# Substitutions in an antibody Fv against zinc resistance-associated protein

The target is zinc resistance-associated protein from Pseudomonadota, possibly just one domain of it: MMDDDMMGMMGGMMHGSGPIGMLDLTDDQRAKINKIQDEQRKKNWDAMGKIMDEQSKLRDLYAADKRDPKIIGAVYGTIFNLKRQMIEATIDAQNRMEALLTDQQRQELKQSRRGTGGSRMGPGGARGGMMR

The starting Fv is: VH: QVQLQQPGAELVRPGASVKLSCKASGYTFTDYWINWFKQRPDQGLEWIGRIRPHNGETHYNQKFKDKAILTVDRSSSTAYMQLSSLTSEDSAVYYCTRGPKYGAGFTYFEYWGQGTSVTVSS VL: DVVMTQTPLSLPVSLGDQASISCRSSQTDPSLRLFTVLHWYLQKPGQSPKLLIYKDDDRASGVPDRFSGSGSGTDFTLKISRVEAEDLGVYFCSQNSFSSVTFGGGTKLEIK

Predicted starting complex, target first:
């Protein structure tokens, strides 16, 4: 199973949210965005925990004297559905945070996402596709 | 009624070994990890490691990997921790715990033994 | 190594007071924090720790709603809205990852 793919996706999602923190947010915007981000972190923890529990089941099922294809397949199905739910929740959280921005702030955010020639600072700007 | 029974105290000499027990009851022993913690006076708890009773799989905090050995006896639903080469730094209360069912990743510790007080003295 | 720093070390209160306990994590890597959560435990004299709050702000079974957890990033707070006698003891925060557990040094909640 591609744990590295999910770990890379979660790391990219966190760094993709970094530009919103660089905007000149009001105190109210910052509080509401922080709340959405904290809720998302808890959802990420819950889903990753469940995925790891299912992966532990796979380890036992593959070590058994007889390996049942339907039981193993059902565990994989659960893992895939959990990963889908994480992607959907992450996109929803990003949309909800962006809905709190002004039109000017949204334009600034679009500009920071558009170009490789942008004014990205630090390692986070280069990390998206490099996290396995 | 989940219970984890530990002896109350152990008095041991420096350089010796001690084997601490944690007898589980009220649930299916092989379905849950057992974790072990060290608590010295006025200090936080240190995670020592965990064992999966089903297959004996262990994970150790690197700090304790040369100090502690975790085992189980499935027939008696008992987890064990052996501490070796005891010094005064090993004097502490040691807890076993049970977390949620399944897996390595999702552990908050709801069920605790009462702890074994280990005193290392000459 | 992650260090969990609790403040204050001792918090004297009168019954009925509001109490607030802080916990700070030395873990600053945003990627690793994505996969960590914070728990709170109460240890009464002569007893083992008991879980109060898990996953930052979820109350464990049987824990009254006067206990609340909050926080983000590296800074977390446990609040008790009205302290009762059964609330006295030592409070520990714990930062858990999928591979490790680190506890704070404790905060003693005691009567003035």
């Amino acid at each position: 199973m591609m744990d590295d793919d999910m770990m890379g996706m979660m790391g990219g999602m966190m760094h993709g949210s970094g530009p919103i923190g660089m905007l000149d947010l009001t105190d109210d915007q910052r509080a509401k965005i922080n709340k959405i981000q904290d809720e998302q972190r808890k959802k990420n923890w819950d889903a990753m925990g469940k995925i790891m529990d299912e992966q532990s089941k796979l380890r036992d099922l593959y070590a058994a004297d007889k390996r049942d294809p339907k039981i193993i397949g059902a565990v994989y199905g659960t893992i895939f559905n959990l990963k889908r739910q994480m992607i959907e929740a992450t996109i929803d959280a990003q949309n909800r945070m962006e809905a709190l921005l002004t039109d000017q702030q949204r334009q600034e955010l679009k500009q920071s996402r558009r170009g490789t020639g942008g004014s990205r600072m630090g390692p986070g700007g280069a990390r998206g596709g490099m996290m396995r | 009624q989940v219970q984890l029974q530990q002896p109350g105290a152990e008095l041991v000499r420096p350089g010796a070994s001690v084997k601490l027990s944690c007898k589980a009851s009220g649930y299916t022993f092989t379905d849950y990890w057992i974790n072990w913690f060290k608590q010295r006076p006025d200090q936080g708890l240190e995670w020592i490691g965990r064992i999966r009773p089903h297959n004996g799989e262990t994970h150790y905090n690197q700090k304790f990997k040369d100090k502690a050995i975790l085992t189980v006896d499935r027939s008696s639903s008992t987890a064990y921790m052996q501490l070796s080469s005891l010094t005064s730094e090993d004097s502490a209360v040691y807890y076993c715990t049970r977390g949620p069912k399944y897996g390595a990743g999702f552990t908050y510790f709801e069920y605790w033994g009462q702890g074994t007080s280990v005193t290392v003295s000459s | 190594d992650v260090v969990m720093t609790q403040t204050p070390l001792s918090l004297p209160v009168s019954l009925g007071d509001q109490a607030s306990i802080s916990c700070r994590s030395s873990q600053t890597d945003p990627s690793l924090r994505l996969f960590t959560v914070l728990h709170w435990y109460l240890q009464k004299p002569g007893q083992s720790p008991k879980l109060l709050i898990y996953k930052d702000d979820d109350r464990a079974s049987g824990v009254p709603d006067r206990f609340s957890g909050s926080g983000s990033g590296t800074d977390f707070t446990l609040k008790i809205s009205r302290v009762e006698a059964e609330d006295l003891g030592v409070y520990f925060c714990s930062q858990n990852s999928f591979s490790s557990v680190t506890f704070g040094g404790g905060t003693k909640l005691e009567i003035k």

The site is mostly helical. Target W45, M48 and M52, with M10 and M14, offer nonpolar surface, while R41, K42, D46, D53, R59 and D60 supply charge. Binder residues are marked VH or VL, and unmarked residues are the target's. Numbering is sequential along each chain.

All structures and effects come from computational prediction, not measurement. Each design is compared with the parent sequence, the best one so far.

## VL S31R and VL N96T

VL S31 in CDR-L1 grazes target M14, and VL N96 in CDR-L3 grazes W45. The bottom line is improved predicted binding, and both substitutions enter the parent sequence.

VL R31 lies against M7, M10, G11 and M14, plausibly because its long aliphatic stem suits methionines. VL T96 makes no lasting contact. The pose also shifts, bringing the VL L34 backbone into a hydrogen bond with N44, so credit is hard to assign.

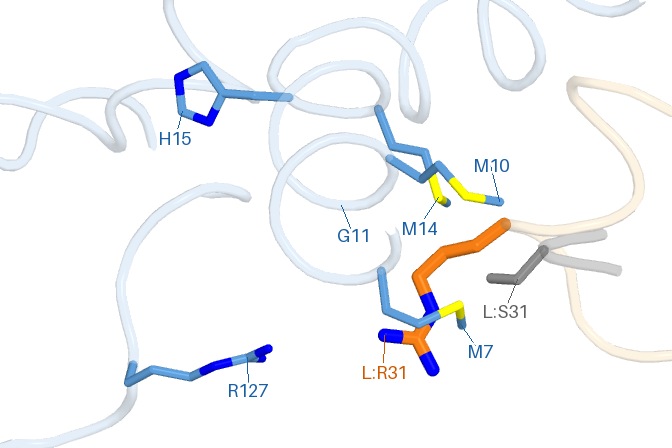
VL S31R near M7, M10, G11 and M14, with the old side chain gray, the new one orange and target residues blue. Only one of the repeated predictions is pictured each time, with dashes for its possible hydrogen bonds; the text goes by what most predictions agree on, which may be fewer bonds.

## VH F106Y, VL R31I and VL D56T

VH F106 in CDR-H3 rests on target W45, M48 and M52, VL R31 covers the patch around M10, and VL D56 in CDR-L2 forms a salt bridge with R41. Once these are replaced, the modelled interaction weakens sharply.

No reliable pose emerges. Losing the salt bridge or pushing a hydroxyl into nonpolar surroundings could each be responsible.

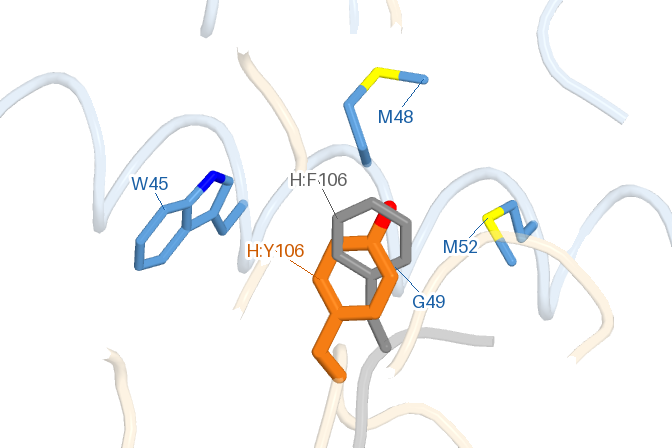
VH F106Y beside W45, M48, G49 and M52.

## VH N55Q, VL L32V, VL H39Q and VL D57S

VH N55 in CDR-H2 hydrogen-bonds to target D60. VL L32 touches M2 and M10, VL H39 touches W45, and VL D57 pairs with K42. Against this target, the set is predicted to be unfavorable.

VH Q55 only brushes R59 and D60, VL V32 and VL Q39 lose contact, and VL S57 trades the salt bridge for a hydrogen bond. Several modest losses probably add up.

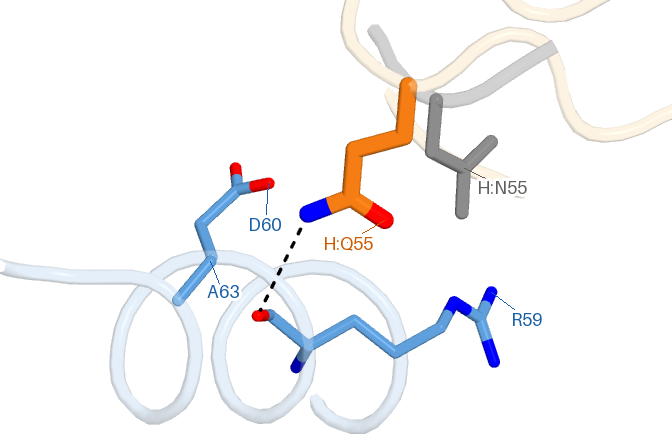
VH N55Q near R59 and D60, with the old binder overlaid on the new pose.

## VH F106V and VL L34F

VH F106 sits against target W45, M48 and M52, while VL L34 touches M14 and bonds to N44 through its backbone. Following these substitutions, the Fv is expected to bind much more weakly.

VH V106 scarcely reaches W45. VL F34 spreads over M10, G11, M14, R41 and N44 but lacks the backbone bond, so wider contact need not mean a better fit.

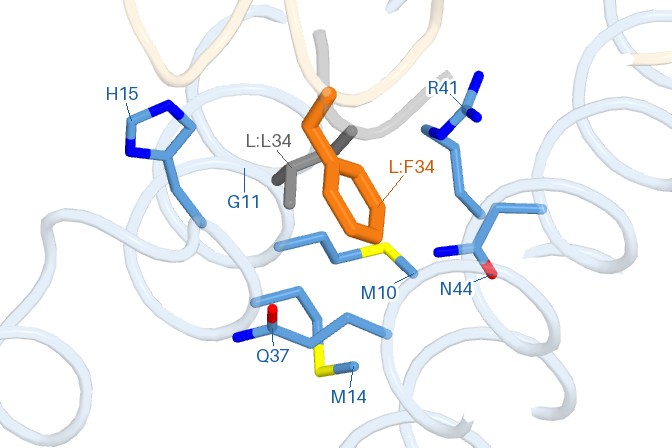
VL L34F among M10, G11, M14, R41 and N44.

## VH N55T and VH Y102T

VH N55 bonds to target D60, and VH Y102 in CDR-H3 leans on K50 and D53. The net result is poorer predicted binding.

VH T55 just skims D60, and VH T102 has no stable contact. Threonine seems too short to do either job.

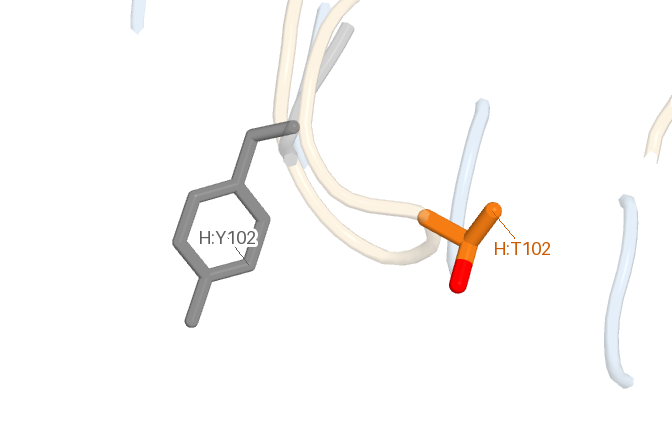
VH Y102T, with the old binder overlaid on the new pose and no target residue near enough to draw.

## VH Y102F, VL L34Q, VL T36S and VL D57E

VH Y102 contacts target K50 and D53, and VL L34 contacts M14. The backbones of VL L34 and VL T36 bond to N44 and R41 respectively, and VL D57 pairs with K42. With these substitutions in place, the computed interaction strengthens, and all four are carried forward.

VH F102 settles on D53, S56 and K57, and VL Q34 meets M10. Both backbone bonds survive, and VL E57 keeps the salt bridge. New hydrogen bonds join the VH G105 backbone to D53 and framework VL S72 to D38. The gain may come from adjusting the fit while preserving the polar anchors.

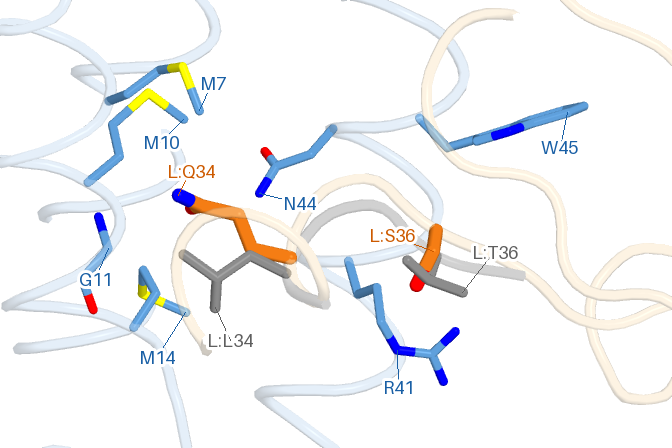
VL L34Q and VL T36S near M10, M14, R41 and N44.

## VH F106Y, VL F35R and VL E57Y

VH F106 covers target W45, M48, G49 and M52. VL F35 nestles among M7, M10, N44, M48 and M86, and VL E57 pairs with K42. The combination is predicted to be strongly unfavorable.

The model cannot place the Fv with confidence. Putting a charge among methionines is probably costly, as is removing the partner of K42.

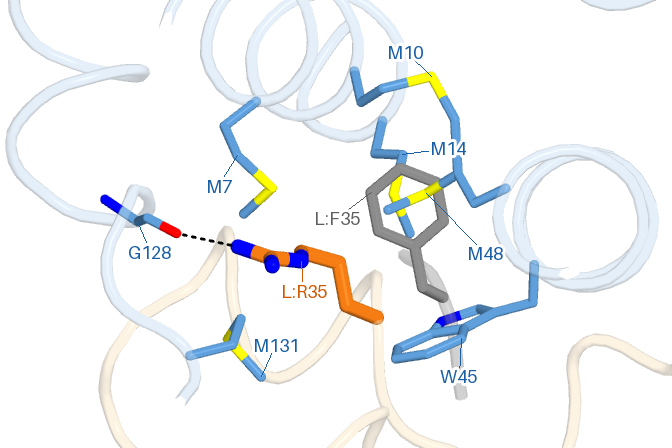
VL F35R near M7, M10, M14, W45 and M48.

## VH F106Y, VL R31I and VL Q34P

VH F106 lies on the target patch around W45, VL R31 now only brushes M7 and G11, and VL Q34 touches M10 and bonds to N44. After these changes, predicted binding is far weaker.

VH Y106 retains only W45, VL I31 meets M10 and G11, and VL P34 meets M14. The N44 bond disappears, perhaps because proline lacks an amide hydrogen and constrains the loop.

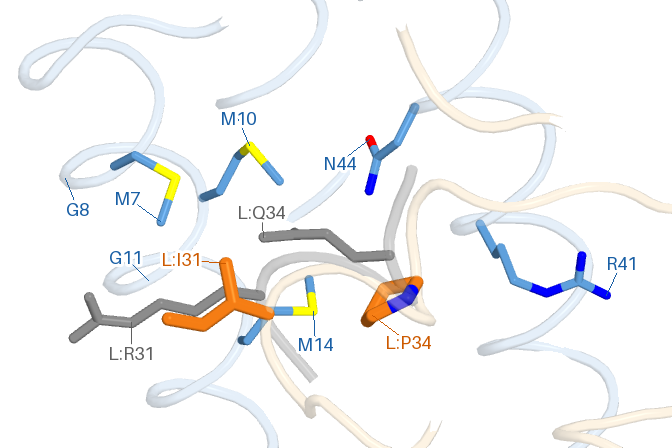
VL Q34P and VL R31I near M10, G11, M14 and N44.

## VH R52H, VH F102Y and VL S36A

VH R52 in CDR-H2 forms a salt bridge with target D60, VH F102 rests on D53, S56 and K57, and the VL S36 backbone bonds to R41. On balance, modelled binding is poorer.

VH H52, shorter and mostly neutral, loses D60. VH Y102 hardly touches D53, and the VH G105 bond to D53 goes too. VL A36 keeps its backbone bond, so the VH substitutions are the likelier cause.

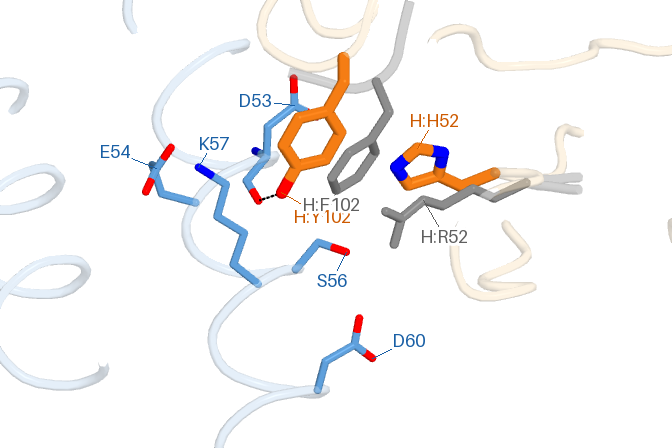
VH F102Y and VH R52H near D53, S56, K57 and D60.

## VH N55T, VL F35G and VL D56T

VH N55 bonds to target D60, VL F35 sits in the methionine cluster, and VL D56 pairs with R41 and touches K42. Once all three are substituted, the predicted interaction weakens greatly.

No dependable pose results. Glycine presumably leaves a hole where the ring was, and threonine cannot replace the charge facing R41.

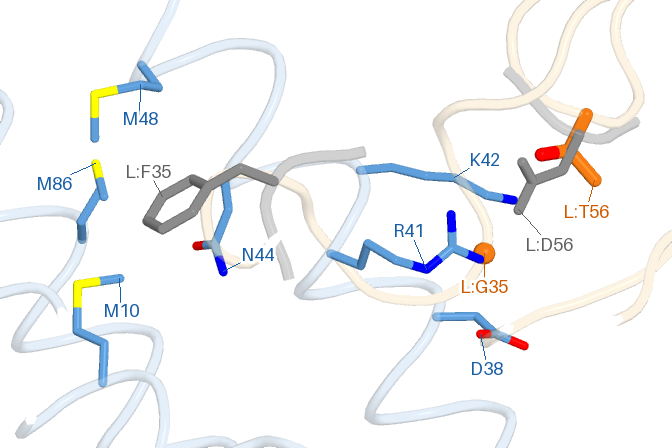
VL F35G and VL D56T near M10, R41, K42 and M48, with the variant overlaid on the parent's pose.

## VH A104R, VL K55Y and VL D56Q

The VH A104 backbone bonds to target D53. VL K55 lies on W45 and pairs with D46, and VL D56 pairs with R41. For this target, the computed effect is very unfavorable.

The binding pose is uncertain. Removing neighboring salt bridges from CDR-L2 is a plausible cause, and arginine may also crowd CDR-H3.

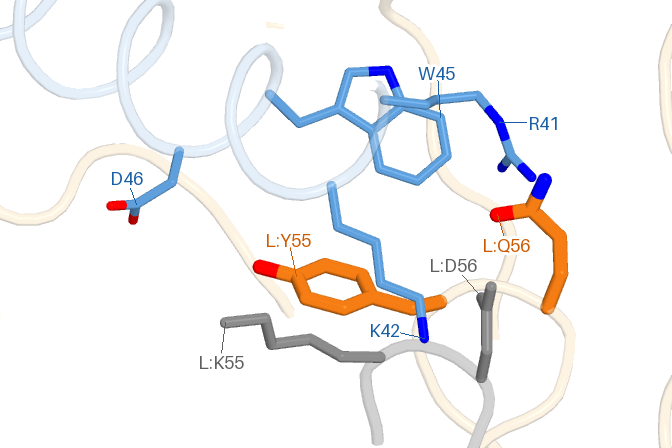
VL K55Y and VL D56Q beside R41, K42, W45 and D46.

## VH I34M, VH A104S and VH F106A

VH I34 in CDR-H1 has no steady contact, VH A104 bonds to target D53, and VH F106 covers W45, M48, G49 and M52. Following these substitutions, the Fv is predicted to bind more strongly, and this design becomes the parent sequence.

VH M34 stays off the interface, VH S104 lightly touches D46, G49, K50 and D53, and VH A106 keeps only W45. Elsewhere, VH Y108 gains W45, and VL P30 and VL R31 regain M14. Alanine may let the loop settle in a way that valine or tyrosine does not, but the contacts do not fully explain the gain.

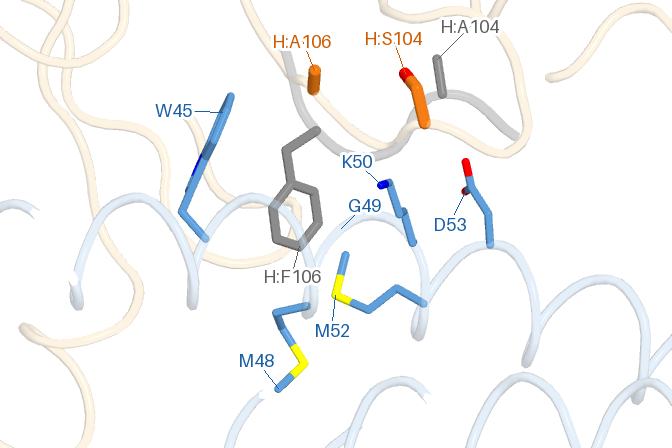
VH F106A and VH A104S near W45, M48, G49, M52 and D53.

## VH N55V, VL L32D, VL S36D and VL D56R

VH N55 bonds to target D60, VL L32 grazes M10, and both VL S36 and VL D56 engage R41. The upshot is much poorer predicted binding.

No credible pose is found. VL R56 would face the like charges of R41 and K42, and the valine side chain cannot hydrogen-bond to D60.

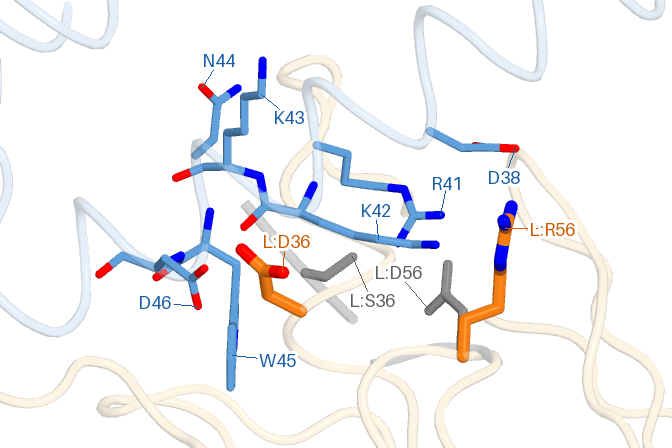
VL S36D and VL D56R near D38, R41 and K42, with the variant overlaid on the parent's pose.

## VH S104Y and VL V37S

VH S104 skims the target helix from D46 to D53, and VL V37 rests on K42 and W45. With both replaced, the modelled interaction weakens markedly.

The pose shifts. VH Y104 reaches M52, VL S37 keeps only W45, and VH F102 loses S56 and K57. The large ring may pry the loop out of position.

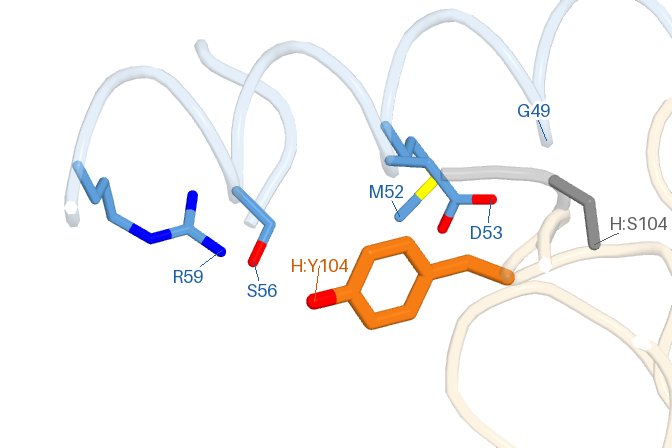
VH S104Y near G49, M52, D53 and S56, with the old binder overlaid on the new pose.

## VH S104Y and VL D56S

VH S104 sits close to target G49 and D53, while VL D56 pairs with R41. This pair is predicted to be highly unfavorable.

The model settles on no clear pose. Crowding at VH 104 and loss of the salt bridge may both contribute.

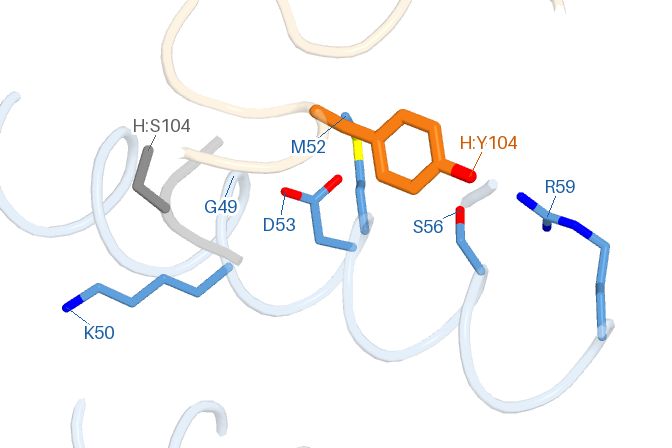
VH S104Y near G49, K50, M52 and D53, with the variant overlaid on the parent's pose.

## VH G105L and VH T107A

The VH G105 backbone bonds to target D53, and VH T107 brushes W45. After these substitutions, the Fv is expected to bind far more weakly.

No trustworthy pose appears. Glycine may permit a close approach or a backbone turn that leucine cannot.

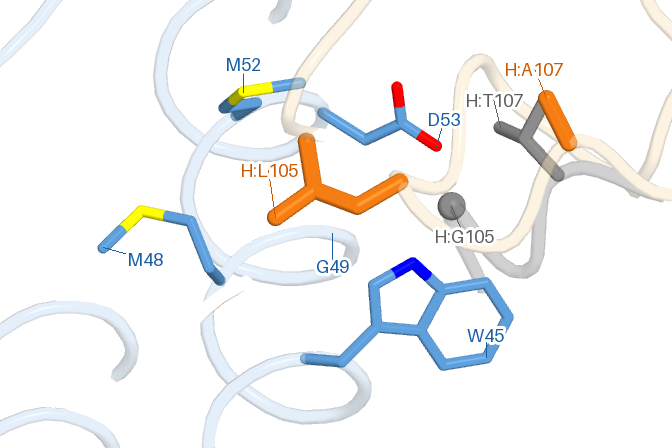
VH G105L and VH T107A near W45, G49 and D53, with the variant overlaid on the parent's pose.

## What the target wants from a binder

The best design carries VH I34M, Y102F, A104S and F106A with VL S31R, L34Q, T36S, D57E and N96T. Its modelled interface is confident, and its predicted binding is far better than that of the starting Fv.

Its sequence is: VH: QVQLQQPGAELVRPGASVKLSCKASGYTFTDYWMNWFKQRPDQGLEWIGRIRPHNGETHYNQKFKDKAILTVDRSSSTAYMQLSSLTSEDSAVYYCTRGPKFGSGATYFEYWGQGTSVTVSS VL: DVVMTQTPLSLPVSLGDQASISCRSSQTDPRLRQFSVLHWYLQKPGQSPKLLIYKDEDRASGVPDRFSGSGSGTDFTLKISRVEAEDLGVYFCSQTSFSSVTFGGGTKLEIK

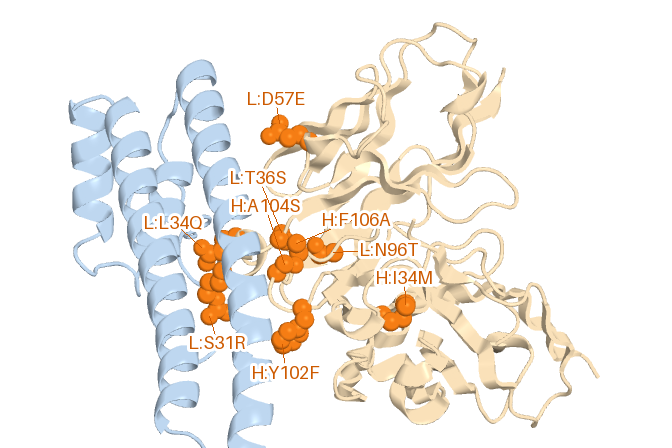
The final complex, with the target pale blue, the binder pale orange and the side chains that differ from the start as orange spheres.

Because substitutions always come in groups, lessons about single positions are inferences. The predictions favor matched charges: VL D56 for target R41, an acid at VL 57 for K42, VL K55 for D46, VH E57 for R59, and VH R52 for D60, supported by a hydrogen bond from VH N55.

They also favor nonpolar cover, with VL F35 and VL F98 against the methionines, VL V37, VL H39 and VH Y108 around W45, and phenylalanine at VH 102 along D53, S56 and K57. Small residues from VH 103 to 106 appear to let the CDR-H3 backbone reach D53, while the backbone at VL 34 and 36 holds N44 and R41.

The predictions argue against losing the acid at VL 56 or the ring at VL 35, placing phenylalanine or proline at VL 34, adding bulk at VH 104 or 105, and using tyrosine or valine at VH 106.